# Shaping a minibinder against the DNA polymerase III chi subunit

The target was the DNA polymerase III chi subunit from Tibeticola: MKPEVFFLLNAHDPTAQVCRVVRRMLTRGSTVAICANSERLSLIDRALWSADAQSFVPHCRSSVPEPLRRYTPVLLYEEREAAPPAETLIHLGATLAPGWSGFERVVEIVGDNPSSVAEARQLWRGYTAHGCKPQHHDLSLRAGGADA

The starting design was a minibinder of 72 residues: MKKIINNKVPENEKVMLGGVVAKNEESKKKIIDFLKKEPTLAIYEVEDDIIRILIKDPKDGEKIFKKIKLLQ

This is the structural model for those sequences.
Amino acid sequence: MKPEVFFLLNAHDPTAQVCRVVRRMLTRGSTVAICANSERLSLIDRALWSADAQSFVPHCRSSVPEPLRRYTPVLLYEEREAAPPAETLIHLGATLAPGWSGFERVVEIVGDNPSSVAEARQLWRGYTAHGCKPQHHDLSLRAGGADA
Amino acid sequence: MKKIINNKVPENEKVMLGGVVAKNEESKKKIIDFLKKEPTLAIYEVEDDIIRILIKDPKDGEKIFKKIKLLQ
Repeated sequence: MKPEVFFLLNAHDPTAQVCRVVRRMLTRGSTVAICANSERLSLIDRALWSADAQSFVPHCRSSVPEPLRRYTPVLLYEEREAAPPAETLIHLGATLAPGWSGFERVVEIVGDNPSSVAEARQLWRGYTAHGCKPQHHDLSLRAGGADA
Repeated sequence: MKKIINNKVPENEKVMLGGVVAKNEESKKKIIDFLKKEPTLAIYEVEDDIIRILIKDPKDGEKIFKKIKLLQ
């Protein structure tokens, strides 16, 4: 099985963009895994707890014990960890996330700086080499984002 | 000041993790005292300014989150 792959390009605030995608996926009834490095996961963790009061997002690290991992709809994991089960993967990073091919949907969040663009091109080549057909959306354009 | 309070979470219960970020140490103390009195949740872990709680229903979490904002 090959996931549907979407690149969200030119995210001015990648952490905030992750939070928006999480809320959209939860509204659709999808479980979510988020893969990033430790520092980025800490920012995401705090942002999800600090979002507007109307947006309470239960989440935890994938390393928490059962039954918490089983019932918490949003799971965070580091690039050195095994992927937890979920429908949607949201990823921030330079290399393909562990377990990426096991998700139904992958969302790659790409910052608006040159190094992020270079990393995104490398990821795109990796997905195409594995037979995926990635799509992209440019967040700097008004029509490209729900947040514009 | 990390505190693991609830290794006794029933394995057959649908529980999930919620949390709040305390603005400062004064707010943190108020929030913890408030949460200890709440019958619908348990404090799971306190790590620095983050207080993690066990919740069964996200709607209860939303109510608690709103009350906590008033304490900060």

The site on the target ran from charged D45 and R46, past aromatic W49 and F56, through P58 and a strand bearing H59 and C60, to L68, Y71 and T72. Every structure and outcome here reflects a computer prediction of the interface, and none was measured in a laboratory.

## Trial 1: L17I+P58L

L17, in the binder's first strand, touched target C60 and L68, while its backbone hydrogen-bonded to target H59 and T72. The binder's P58, in its second helix, only grazed target F56.

Here's what the pair did: it raised predicted affinity, and the design became the current lead. I17 kept leucine's contacts and added target V64, while L58 settled against the target's P58. Binder V15 lost target L68. Better nonpolar packing probably helped, though neither substitution was tested alone.

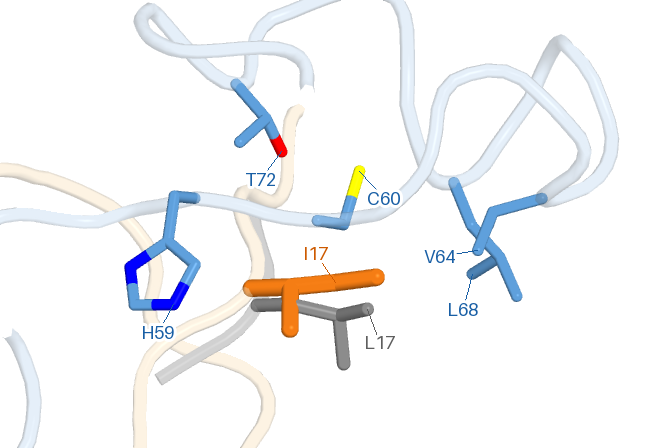
L17I, with the old side chain gray, the new one orange, and target H59, C60, V64, L68 and T72 blue. Dashes in these pictures mark polar contacts in a single prediction; the description keeps to bonds found in a majority of the models.

## Trial 2: F65W

F65, in the binder's second helix, rested on target A53 and F56. The change to tryptophan did not alter predicted affinity. W65 added target S55, and binder K69 hydrogen-bonded to the backbone of target A51, but phenylalanine apparently sufficed and was retained.

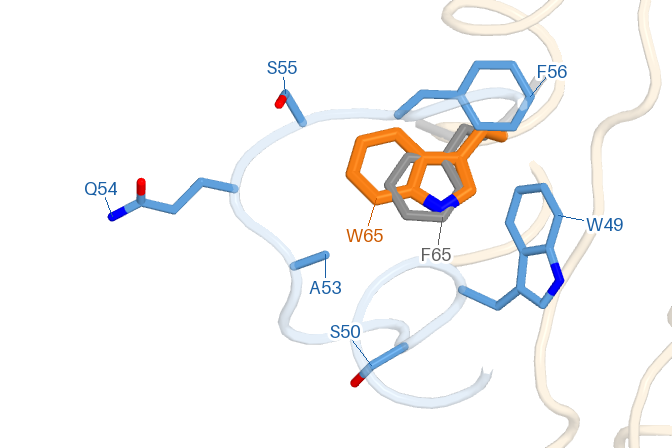
F65W near target A53, S55 and F56.

## Trial 3: V20A

The binder's first-strand V20 merely brushed target W49. Against the target, V20A made for an unchanged binder in the prediction. Alanine's contact was equally faint, suggesting that valine contributed little, and the current lead stood.

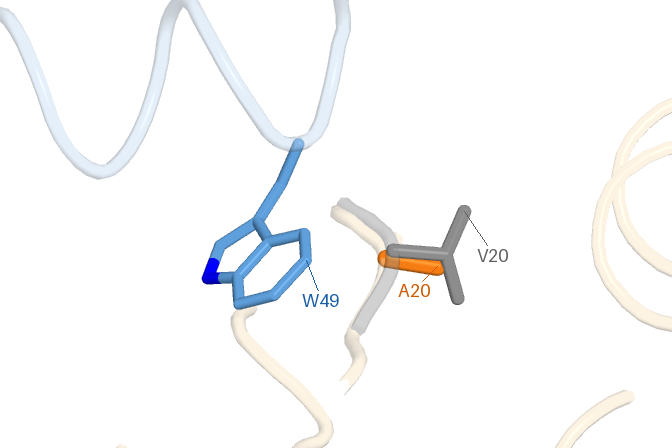
V20A beside target W49.

## Trial 4: I17E+F65N

Binder I17 lay against target C60, V64 and L68, and binder F65 against target A53 and F56. Following these substitutions, the target was predicted to be bound worse than by the current lead.

E17 kept the backbone hydrogen bonds but lost target V64 and L68, while N65 lost target A53. Polar groups probably suited these greasy patches poorly, and the pair was dropped.

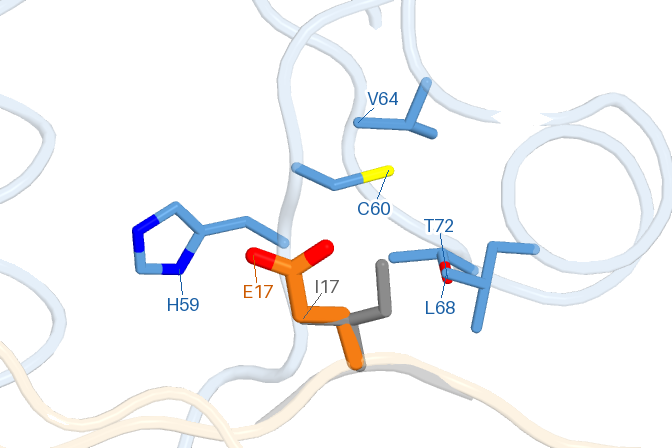
I17E among target C60, V64 and L68.

## Trial 5: I17V

Here the binder's I17, on that same patch, was shortened by one carbon. With I17V, the modelled binder appeared to hold the target just as tightly. Valine lost target V64 but leaned on H59, C60 and L68, so a smaller branched hydrophobe seemed adequate. The current lead kept isoleucine.

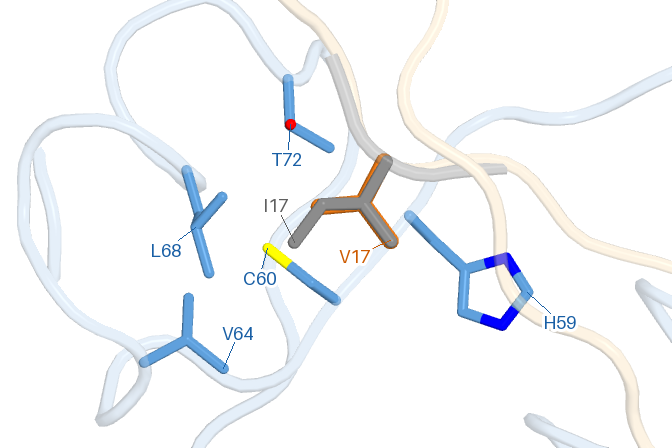
I17V near target H59, C60, V64 and L68.

## Trial 6: A42R

A42 sat in a binder loop, with no lasting target contact. What did arginine do there? It raised predicted affinity and joined the current lead.

R42 made no stable contact either, although binder V9 gained target L68. The contacts did not clearly explain the improvement.

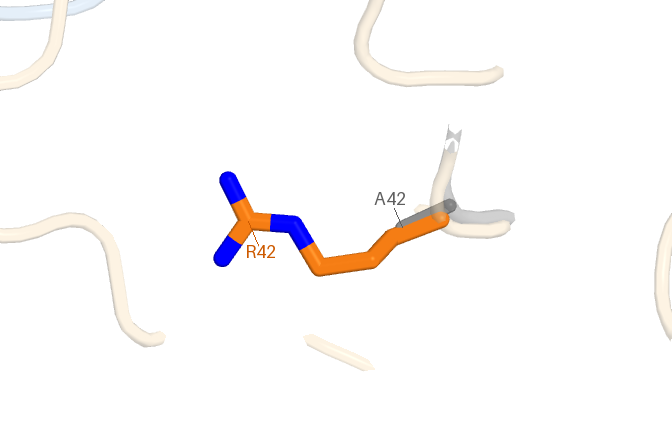
A42R, with no target residue close enough to draw.

## Trial 7: G19Q

G19, in the binder's first strand, scarcely reached target W49 and F56. The change to glutamine left computed affinity where it was.

Q19 hydrogen-bonded to target D45 and touched H59, while neighboring contacts shifted. The cost of stripping water from a flexible polar side chain may have offset those gains. Glycine stayed.

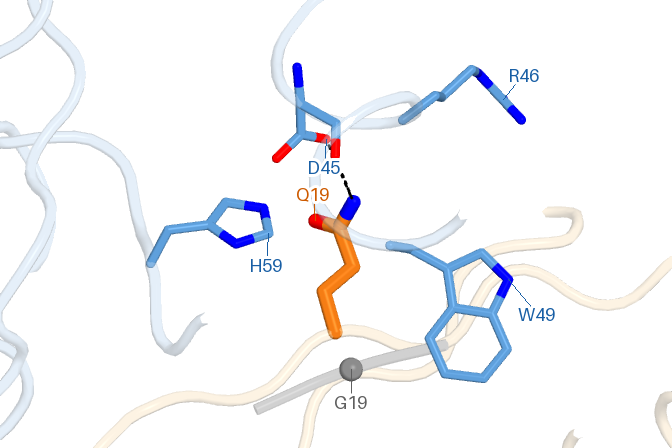
G19Q with target D45, R46, W49 and H59.

## Trial 8: I17N+D49Y

Binder I17 covered target C60, V64 and L68, and D49, in a binder loop, formed a salt bridge with target R46. Together, the substitutions made for a worse predicted binder and were discarded.

N17 added a hydrogen bond to the backbone of target H59 but lost V64, and Y49 found no steady partner. Polarity at position 17, the missing salt bridge, or both could have been responsible.

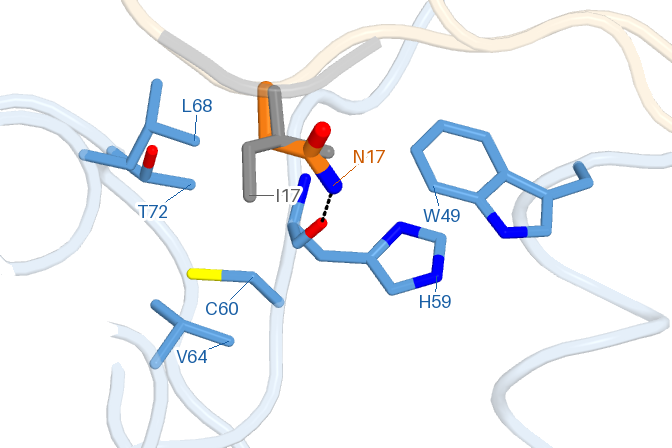
I17N beside target H59, C60, V64 and L68.

## Trial 9: I17V+F65W

In the current lead, I17 occupied its usual patch and F65 touched target F56. Following both substitutions, the target was expected to be bound about as well as before.

V17 traded target V64 and L68 for packing against H59, and W65 added target A53 and S55. Substitutions tolerated separately were also tolerated together, and neither was carried forward.

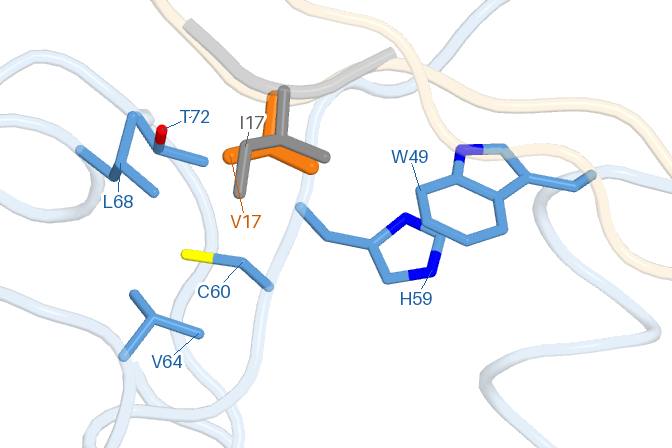
I17V surrounded by target H59, C60, V64 and L68.

## Trial 10: K23E

The binder's loop residue K23 had no consistent partner on the target. With its charge reversed, the binder appeared in the prediction to bind just as tightly. E23 was equally unengaged, which probably explained the indifference, and lysine remained.

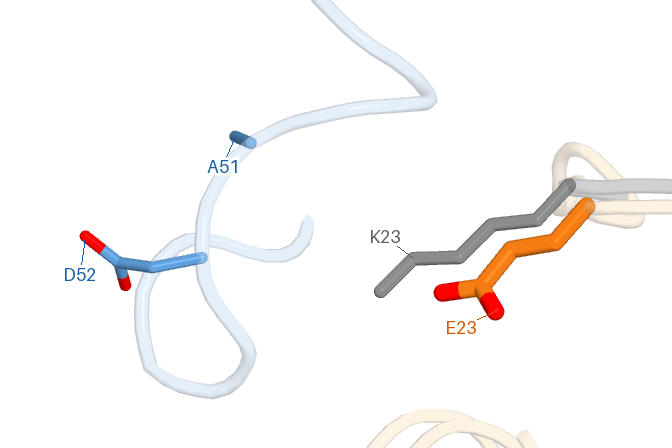
K23E near target A51 and D52.

## Trial 11: V20F

Binder V20, still just skimming target W49, was exchanged for an aromatic residue. Here's what that did: it kept predicted affinity unchanged. F20 reached target F56, but with alanine, valine and phenylalanine all faring alike, this side chain seemed peripheral. Valine was kept.

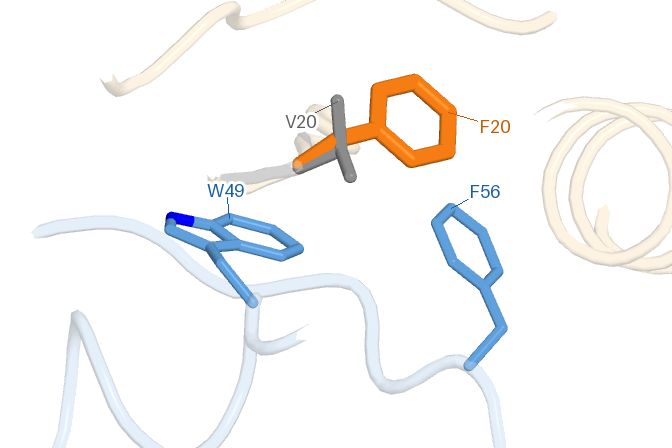
V20F with target W49 and F56.

## Trial 12: M16N

M16, in the binder's first strand, nestled against target P58 and T72. The change to asparagine decreased predicted affinity and was not retained.

N16 only grazed target L68 and Y71, and neighboring binder I17 lost its backbone hydrogen bonds to target H59 and T72. Methionine's long nonpolar side chain had probably held the strand where those bonds could form.

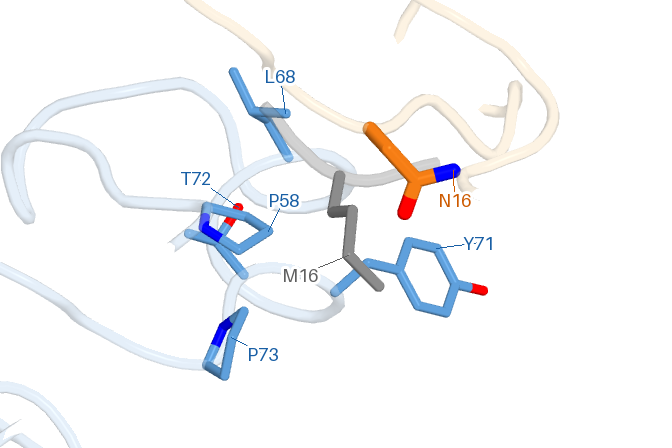
M16N among target P58, L68, Y71 and T72.

## Trial 13: E11K

E11, in a binder loop, made only glancing contact with target P67 and R70. With E11K, modelled binding appeared just as tight. K11 had no persistent contact, suggesting that charge mattered little at this fringe, and the current lead stood.

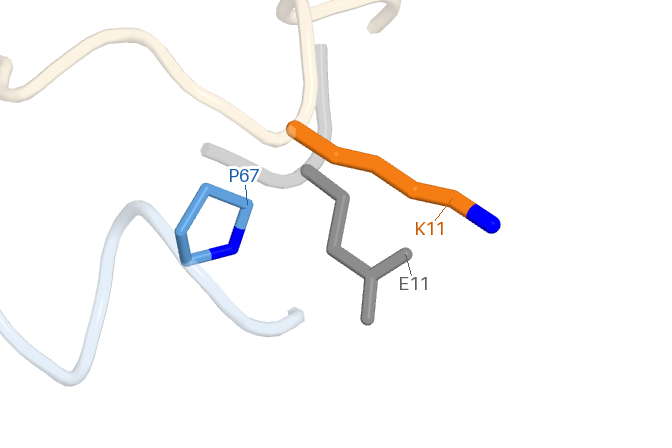
E11K near target P67.

## Trial 14: V9F+M16D

The binder's loop residue V9 touched target L68, and its M16 touched target P58 and T72. Following these substitutions, the target was predicted to be bound far worse than by the current lead, and both were dropped.

The binder could not be placed reliably, so its new contacts were unknown. A penalty for short, charged aspartate would fit the M16N result, but the bulk of F9 may also have contributed.

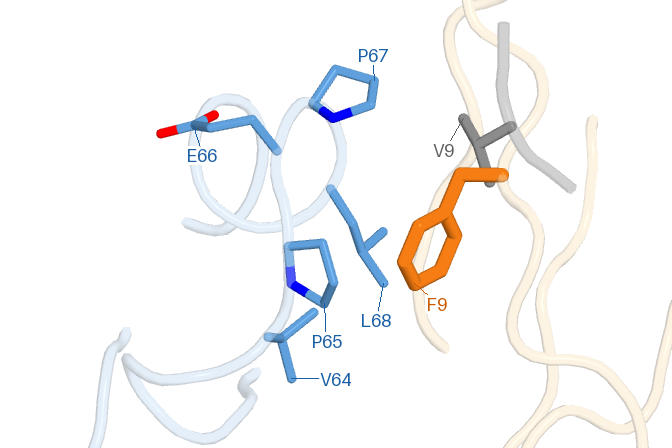
V9F with target V64, P65, P67 and L68.

## Trial 15: K14I+G18F

K14, in a binder loop, lay against target Y71, while the binder's first-strand G18 hardly touched target W49 and F56. Against the target, this pair made for a far worse predicted binder and was set aside.

I14 kept target Y71, and F18 pressed on target F56 and P58. Binder M16 exchanged target P58 for Y71. The new ring may have crowded methionine out of place, although its effect was not separated from that of K14I.

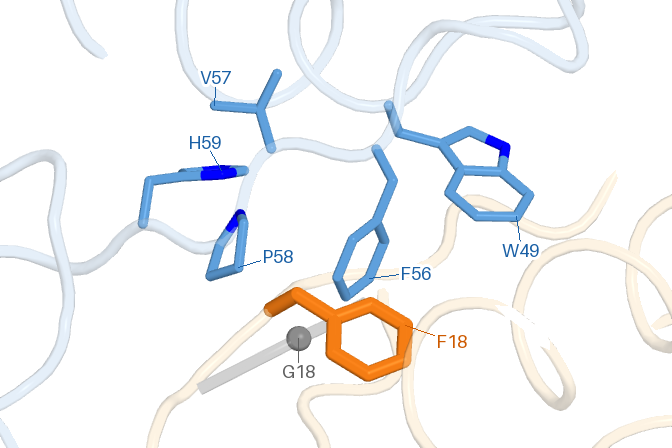
G18F beside target W49, F56, P58 and H59.

## Trial 16: L54K+L58K

L54, in the binder's third strand, touched target L68, and binder L58 touched target P58. Here's what the lysines did: they raised predicted affinity and entered the current lead.

Each kept its predecessor's partner. Binder M16 gained target Y71 and binder I55 gained target P58, while binder V21 lost a backbone hydrogen bond with target W49. Lysine can pack through its hydrocarbon stem while leaving its charge in water, which may have suited these positions, but neither substitution could be credited alone.

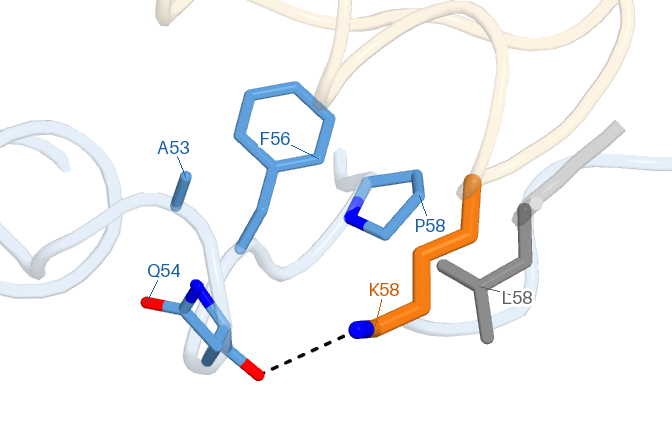
L58K with target A53, Q54, F56 and P58.

## The resulting design

The best design came from trial 16 and differed from the start by L17I+A42R+L54K+P58K. It was predicted to bind far better than the starting design, with a confidently modelled interface.

Its sequence was: MKKIINNKVPENEKVMIGGVVAKNEESKKKIIDFLKKEPTLRIYEVEDDIIRIKIKDKKDGEKIFKKIKLLQ

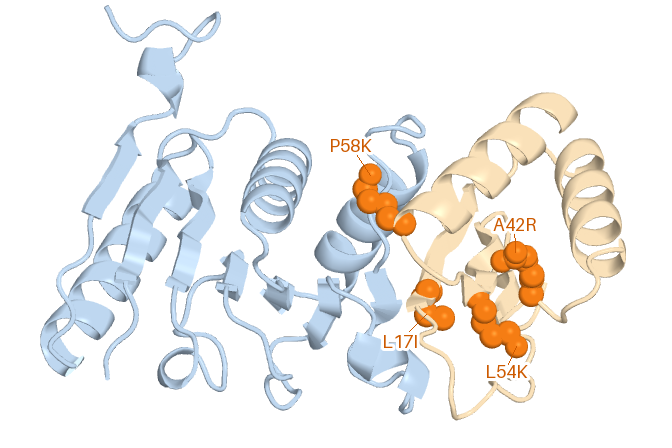
The final complex, with the target pale blue, the binder pale orange and the side chains changed from the start as orange spheres.

## What this target wanted from a binder

The predictions favored a binder strand paired with the backbone of target H59 and supported by nonpolar side chains. That meant methionine at binder position 16, against target P58 and T72, and isoleucine or valine at 17, against the patch around target C60. Phenylalanine or tryptophan at binder position 65 covered target F56.

Around that core, the favored design had arginine at 42 and lysines at 54 and 58. It also retained salt bridges from binder D49 to target R46 and from binder R52 to target D45, though neither was tested in isolation.

Added contacts at binder positions 19 and 20, and charge reversals at 11 and 23, brought no predicted benefit. The clearest thing to avoid was a short polar residue at 16. Paired substitutions also cautioned, less directly, against polar residues at 17 or 65, losing D49, and bulky rings at 9 or in place of G18.